The target is an antibiotic biosynthesis monooxygenase from Actinomycetota, represented by the sequence: MQPQRGQVVTVFRSRLRRDERALAAYADHAARMSELARAVPGYVEHKVFTAEDGERVTLVTFADREGHETWARDPEHREAQRAGVREYYEEYSISVGAVERASSWARDGRAEATGG

The starting design is a 94-residue minibinder with the sequence: SRKEMYLRVVEIIKVKEIKMEAFVKENPKISKEEVYSILASFFKELLDEFNISEKKQSEVFAALNLAFDQSFDPKEFVEFALEDAIEYFQEIAQ

The predicted pose of the binder on its target:
């Protein structure tokens, strides 16, 4: 649910092209990207948010730098990102950070959200 | 022809890859940022020389930036950046 200290988080922000064919094809692209991340040792989480104005934010979390680098280096992942620049994105940004601090709260059952 | 032009660009990039691999090997303390400066200048000059469109230049630099982000060290960055550019021009030459 929330990153823990020492995990590596990738923040991928994007806006998609308004081309209907590109939009229809994007779903398969995104699903494949999620599958690639899930297969990497050290995978923690892949979460997509869509803002009210249509901007998308994808968070991909790995337990450590090694997992992140394995994913980042994956040839299929790299080709998918290049294809996204050509076909799906109007714009994007990527940032990668190690979690230095993390905390969480929930009104009820705050420890129950961890799959641990 | 345009196909011949793209294939010539590919050959120049292949030569640069060999040279950059040797350069990084002989300069083991070089940073990825220093390699980026070299490659960005190389691509800018090459793409301008061949009158590559602004759209295609943008795609080449986006791929360069992705290779920088995805690579672990300067040696891997050189490999990713120049192989990606070779594949790009080979594909559009088809």
């Amino acid at each position: 649910m929330q990153p823990q200290r020492g995990q590596v988080v990738t923040v991928f922000r994007s806006r998609l092209r308004r081309d209907e064919r590109a939009l229809a094809a994007y779903a398969d692209h995104a699903a494949r990207m999620s599958e690639l991340a899930r297969a990497v040792p050290g995978y923690v989480e892949h979460k997509v948010f869509t803002a009210e104005d249509g901007e998308r934010v994808t968070l991909v979390t790995f337990a450590d730098r090694e997992g992140h680098e394995t994913w980042a280096r994956d040839p299929e992942h790299r080709e998918a990102q290049r294809a996204g620049v050509r076909e799906y994105y109007e714009e994007y940004s990527i940032s990668v950070g190690a979690v230095e601090r993390a905390s969480s709260w929930a009104r009820d059952g705050r420890a129950e959200a961890t799959g641990g | 022809s345009r196909k011949e032009m793209y294939l010539r660009v590919v050959e120049i990039i292949k030569v640069k890859e060999i040279k950059m691999e040797a350069f990084v090997k002989e300069n083991p303390k070089i940073s990825k940022e220093e390699v980026y400066s070299i490659l960005a200048s190389f691509f800018k000059e090459l793409l301008d020389e061949f009158n590559i469109s602004e759209k295609k230049q943008s795609e080449v630099f986006a791929a360069l930036n992705l290779a920088f982000d995805q690579s672990f060290d300067p040696k891997e960055f050189v490999e990713f950046a120049l192989e990606d550019a070779i594949e790009y021009f080979q594909e559009i030459a088809q």

The site spans a helical stretch of the target, rich in arginine (Arg65, Arg73, Arg78, Arg82 and Arg86), and neighbouring strand residues. From helix 3 of the starting binder, Ala62, Leu66 and Gln70 lie against target Ala72, Arg78, Gln81, Arg82 and Val85. Binder Phe72, in the following loop, touches target Glu69 and Arg73, while helix 4 presents Phe80 and several acidic side chains to the arginines.

All structures and binding outcomes described here come from computation, not measurement. Each round compares one binder mutation with the baseline, the best design up to that point.

## Round 1: Glu83Tyr

Glu83, on binder helix 4, has no steady contact with the target. The binder carrying Glu83Tyr is predicted to underperform the baseline in binding. The variant cannot be placed reliably on the target, so contacts offer no explanation, although losing a negative charge near an arginine-rich surface may contribute.

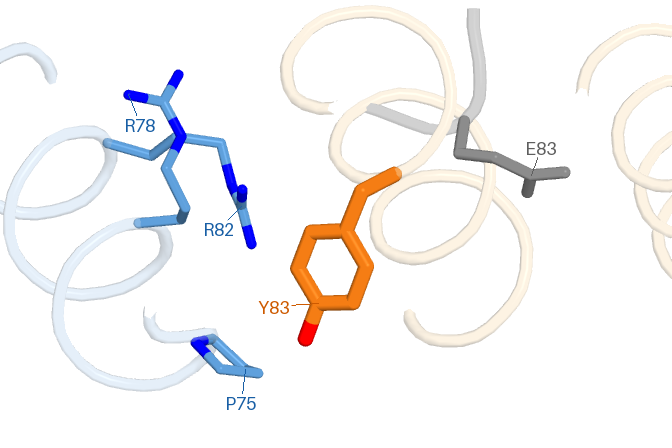
Glu83Tyr, with the old side chain in gray, the new one in orange, and target Pro75, Arg78 and Arg82 in blue. Each close-up shows one of several predicted models, with close polar atoms joined by dashes; the text follows the consensus of the predictions, so the two can differ.

## Round 2: Phe80Glu

Phe80, also on binder helix 4, rests against target Arg73 and Arg78. The Phe80Glu variant is computed to engage the target less strongly than the baseline does. Its bound arrangement is uncertain. Glutamate could in principle pair with arginine, but it probably cannot replace the broad surface that an aromatic ring offers these long side chains.

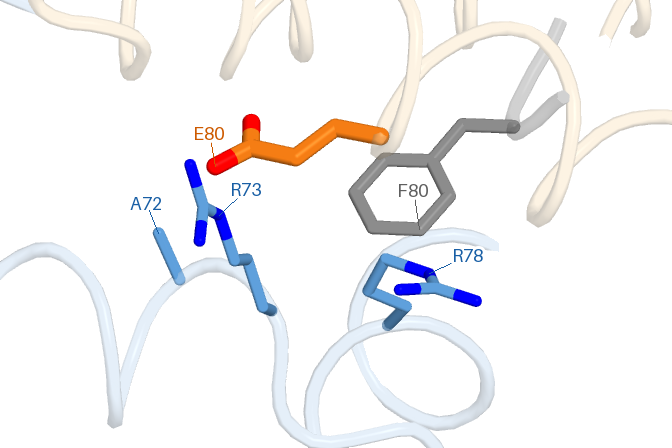
Phe80Glu beside target Ala72, Arg73 and Arg78.

## Round 3: Leu66Phe

Leu66, on binder helix 3, sits against target Gln81 and Arg82. Leu66Phe is expected to leave the binder holding the target less tightly. No dependable model of the complex emerges. Since both residues are hydrophobic, the size and rigidity of the ring are the likelier difficulty.

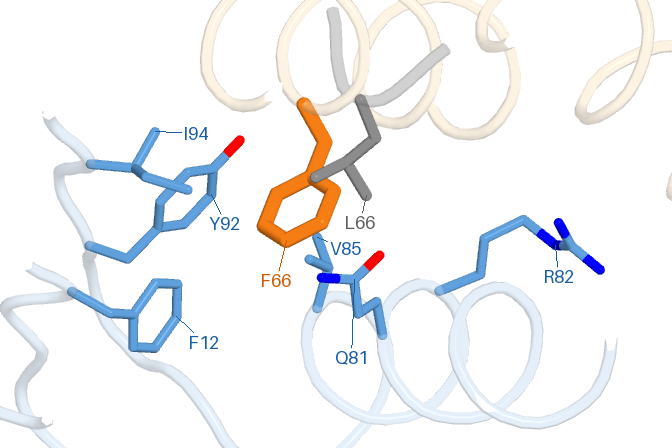
Leu66Phe among target Phe12, Gln81, Arg82, Val85, Tyr92 and Ile94.

## Round 4: Gln70Glu

Gln70, on binder helix 3, touches target Ala72 and Arg78 and hydrogen bonds to the latter. With Gln70Glu, predicted binding falls below the baseline, and the new contacts cannot be assigned with confidence. The mutation nearly preserves shape, which suggests that the added charge or the lost hydrogen-bond donor matters.

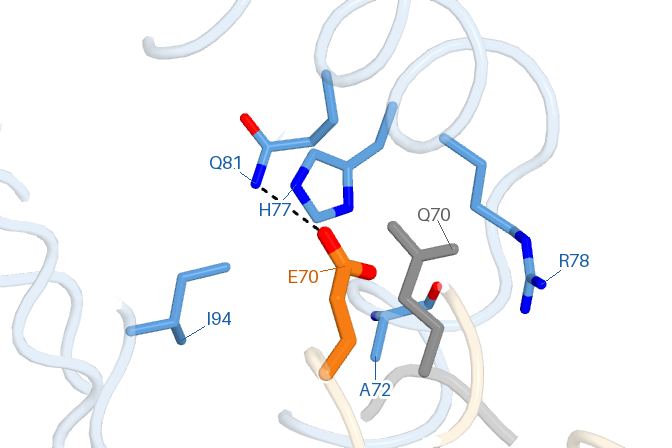
Gln70Glu with target Ala72, His77, Arg78, Gln81 and Ile94.

## Round 5: Phe80Arg

Phe80Arg replaces the binder ring lying on target Arg73 and Arg78 with a positive side chain. The variant is modelled as engaging the target more weakly than the baseline, with no well-defined placement. Charge repulsion is plausible, but glutamate also fares worse here, so loss of the ring is the simpler shared explanation.

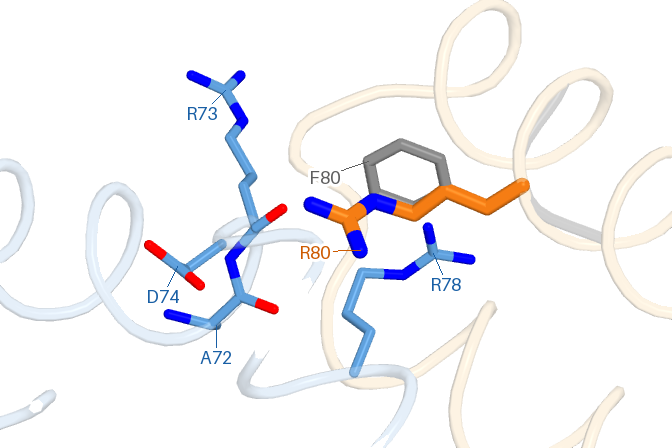
Phe80Arg laid onto the earlier design's pose, near target Ala72, Arg73, Asp74 and Arg78.

## Round 6: Gln70Lys

Gln70Lys puts an amine where the binder's amide meets target Ala72 and Arg78. The prediction is that it loosens binding relative to the baseline. The geometry is unresolved, but lysine probably cannot reproduce the amide's hydrogen bonding, and it brings a positive charge toward an arginine.

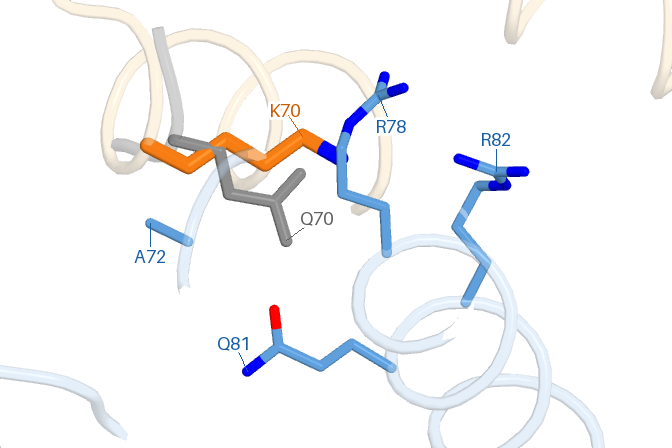
Gln70Lys superimposed on the earlier design's pose, with target Ala72, Arg78, Gln81 and Arg82.

## Round 7: Gln70Asp

Gln70Asp offers target Ala72 and Arg78 a shorter, acidic partner in place of the same glutamine. This binder also underperforms the baseline in predicted binding and lacks a trustworthy bound structure. With both signs of charge disfavored, the position appears to prefer the neutral amide.

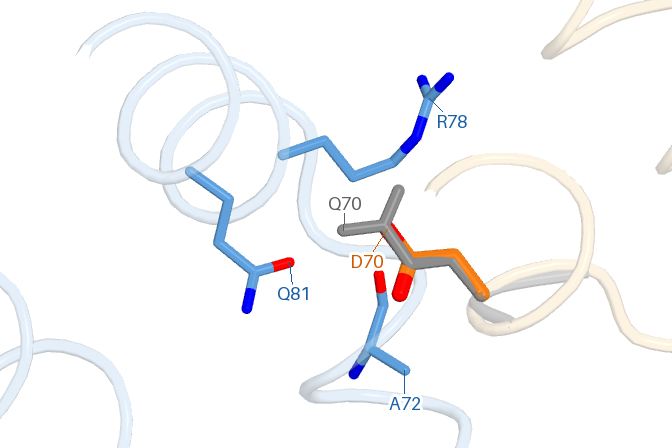
Gln70Asp overlaid on the earlier design's pose, with target Ala72, Arg78 and Gln81.

## Round 8: Asp69Thr

Asp69, on binder helix 3, makes no lasting contact with the target. The Asp69Thr variant is predicted to engage the target far more strongly than the baseline does, and it becomes the new baseline.

Thr69 lies against target strand residues Ile94 and Ser95. Binder Leu66 and Gln70 now reach Ile94 too, and Gln70 gains a backbone hydrogen bond with target His68. In exchange, binder Ala62, Leu66 and Gln70 give up packing against target Val85, Gln81 and Arg78, respectively. Replacing a carboxylate with a small, neutral, methyl-bearing side chain probably lets helix 3 settle against the hydrophobic part of the strand.

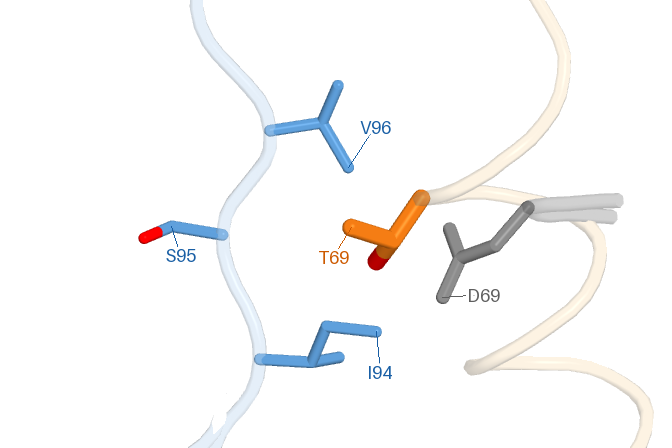
Asp69Thr beside target Ile94, Ser95 and Val96.

## Round 9: Ala63Leu

Ala63, on binder helix 3, has no consistent partner on the target. Ala63Leu is expected to tighten binding, and it is carried forward with Asp69Thr. Leu63 reaches target Arg82 and Val85, and binder Ala62 regains its contact with Val85, although binder Asp84 stops packing against target Arg78. The longer side chain likely covers nonpolar surface that alanine leaves exposed.

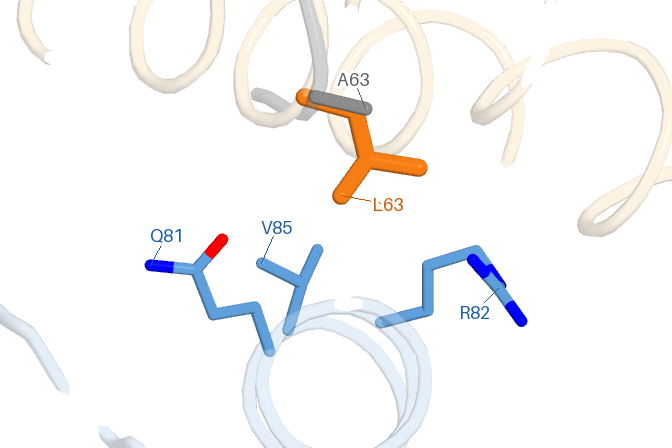
Ala63Leu with target Gln81, Arg82 and Val85.

## Round 10: Gln70Thr

In the current baseline, binder Gln70 hydrogen bonds to target Gln81 and leans on Ile94. The binder carrying Gln70Thr is computed to bind less well than the baseline. Thr70 only grazes target His68, Ala72, Gln81 and Ile94, and is apparently too short to keep the hydrogen bond. Farther away, binder Glu91 loses its salt bridges to target Arg82 and Arg86.

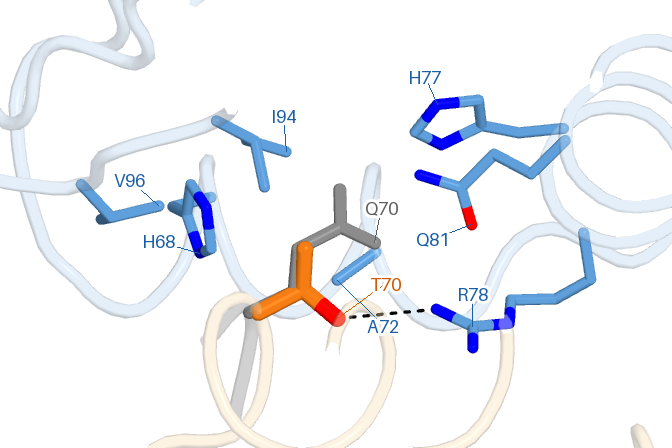
Gln70Thr amid target His68, Ala72, Arg78, Gln81 and Ile94.

## Round 11: Glu59Phe

Glu59, on binder helix 3, lies against target Val85 and Arg86. The Glu59Phe variant is predicted to engage the target less strongly than the baseline. Phe59 keeps both contacts and adds target Arg82, but binder Ala62 and Leu63 lose target Val85, and binder Tyr88 loses target Arg86. The ring may gain its place at its neighbours' expense.

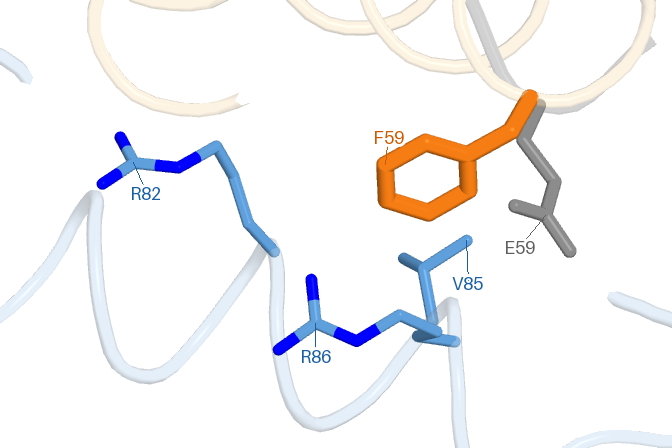
Glu59Phe near target Arg82, Val85 and Arg86.

## Round 12: Glu79Asp

Binder Glu79, on helix 4, forms a salt bridge with target Arg73. Glu79Asp is expected to leave the binder less tightly bound. Asp79 makes no steady target contact, and binder Glu91 loses its bridges to target Arg82 and Arg86. The charge is unchanged, so the shorter reach is the probable cause.

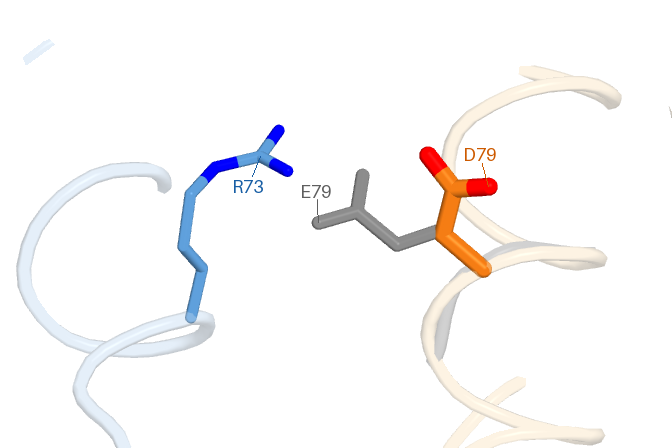
Glu79Asp and target Arg73.

## Round 13: Thr69Trp

Binder Thr69 rests on target Ile94 and Ser95. With Thr69Trp, the binder falls far below the baseline in predicted binding. Trp69 retains only the Ile94 contact. Taken with the aspartate result, this suggests that close approach to the strand needs a side chain that is both compact and uncharged.

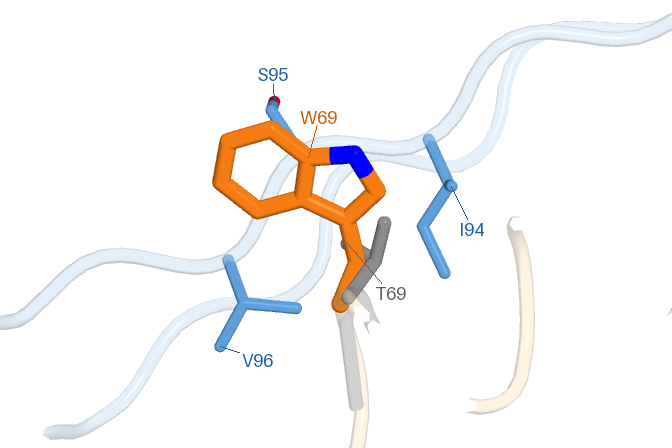
Thr69Trp alongside target Ile94, Ser95 and Val96.

## Round 14: Ala62Leu

Ala62, on binder helix 3, touches target Val85. The Ala62Leu variant is modelled as engaging the target far less strongly than the baseline. Leu62 still touches Val85, so the contacts do not explain the loss. One possibility is that the helix sits too close to the target here to admit a larger residue.

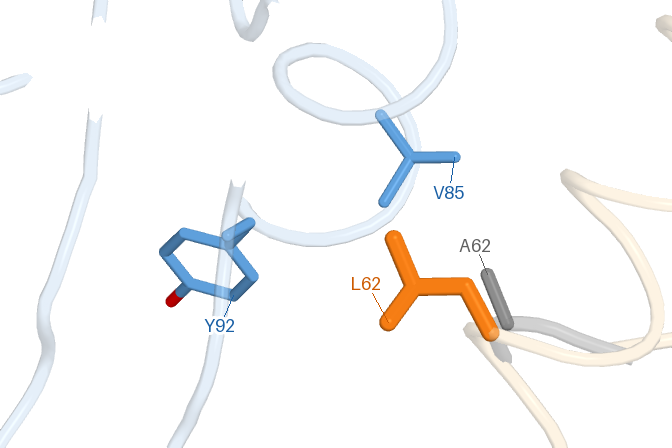
Ala62Leu with target Val85 and Tyr92.

## Round 15: Gln70Glu in a different background

Gln70Glu now enters a binder containing Leu63 and Thr69, in which the glutamine contacts target Gln81 and Ile94. It is again expected to weaken binding. Glu70 keeps both contacts and adds a salt bridge to target Arg78, but binder Glu59 loses target Arg86, and binder Glu91 loses its bridges to target Arg82 and Arg86. The new ion pair may not repay the cost of partly burying a charge.

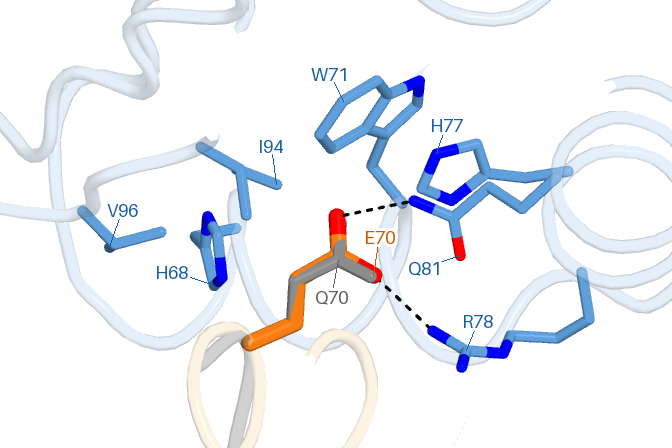
Gln70Glu surrounded by target His68, Trp71, His77, Arg78, Gln81 and Ile94.

## Round 16: Glu76Ser

Glu76, on binder helix 4, forms a salt bridge with target Arg73 but also presses against the like-charged target Glu69. The binder carrying Glu76Ser is predicted to outperform the baseline in binding, and replaces it.

Ser76 hydrogen bonds to both target residues. Binder Phe72 gains a backbone hydrogen bond with target Glu69, and binder Asp84 again packs against target Arg78, while binder Asp73 loses a salt bridge to target Arg65. Exchanging repulsion for hydrogen bonds probably outweighs the lost ion pairs.

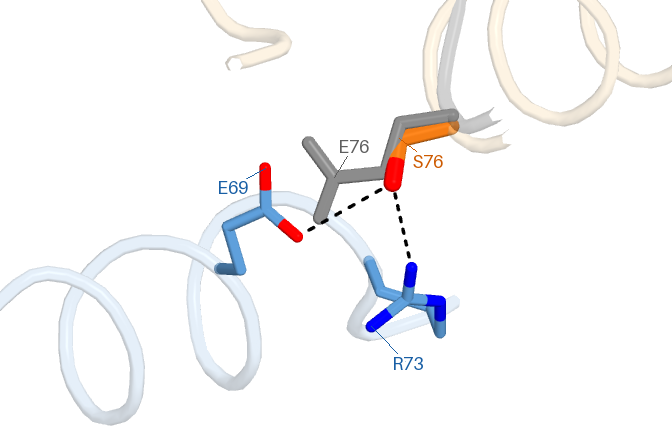
Glu76Ser beside target Glu69 and Arg73.

## Round 17: Ala62Trp

Ala62Trp places an indole where the binder's methyl group meets target Val85. The variant is computed to engage the target far more weakly than the baseline. Trp62 touches target Val85, Tyr92, Ser93 and Ile94, yet binder Leu63, Leu66 and Glu79 lose their packing against target Val85, Tyr92 and Arg73, respectively. As with leucine, bulk here seems to prevent a close fit.

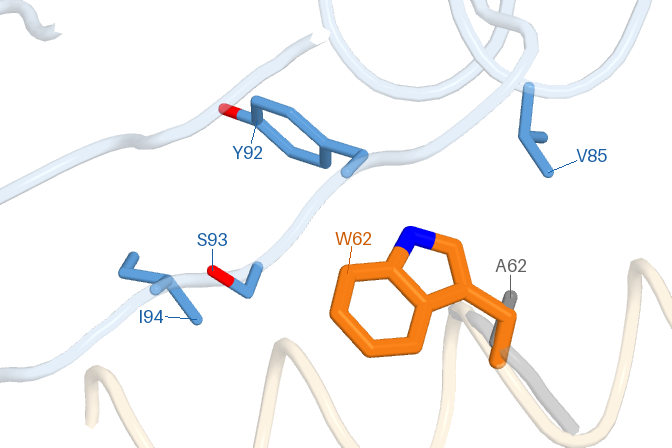
Ala62Trp with target Val85, Tyr92, Ser93 and Ile94.

## The resulting interface

The best design of the series, Ala63Leu/Asp69Thr/Glu76Ser, has a confidently modelled interface and is predicted to bind far better than the start. Its sequence is: SRKEMYLRVVEIIKVKEIKMEAFVKENPKISKEEVYSILASFFKELLDEFNISEKKQSEVFALLNLAFTQSFDPKSFVEFALEDAIEYFQEIAQ

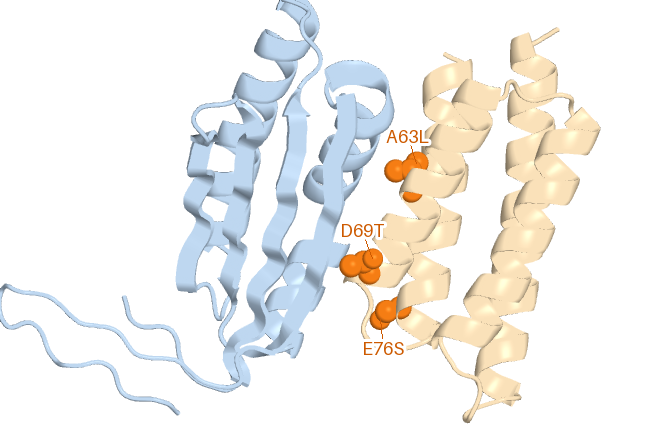
The whole final complex, with the target in pale blue, the binder in pale orange and the Ala63Leu/Asp69Thr/Glu76Ser side chains as orange spheres.

On binder helix 3, the predictions favor a close, largely uncharged fit against target Val85, Tyr92 and Ile94. This means a small alanine at 62, leucines at 63 and 66, and a compact, neutral threonine at 69. Position 70 favors glutamine, whose amide reaches target Arg78 and Gln81, over every shorter or charged alternative tried. Binder Phe72, never varied, covers target Val8, Arg65, His68 and Glu69.

On binder helix 4, they favor a small hydrogen-bonding residue at 76, glutamate's full reach at 79, and an aromatic ring at 80 against target Arg73 and Arg78. Binder Asp84 and Glu91, also unvaried, supply salt bridges to target Arg78, Arg82 and Arg86. The predictions most strongly disfavor bulk at binder positions 62 and 69 and aspartate at 69. They also argue against phenylalanine at 59 or 66, tyrosine at 83, and an acid facing target Glu69, however arginine-rich the rest of the site may be.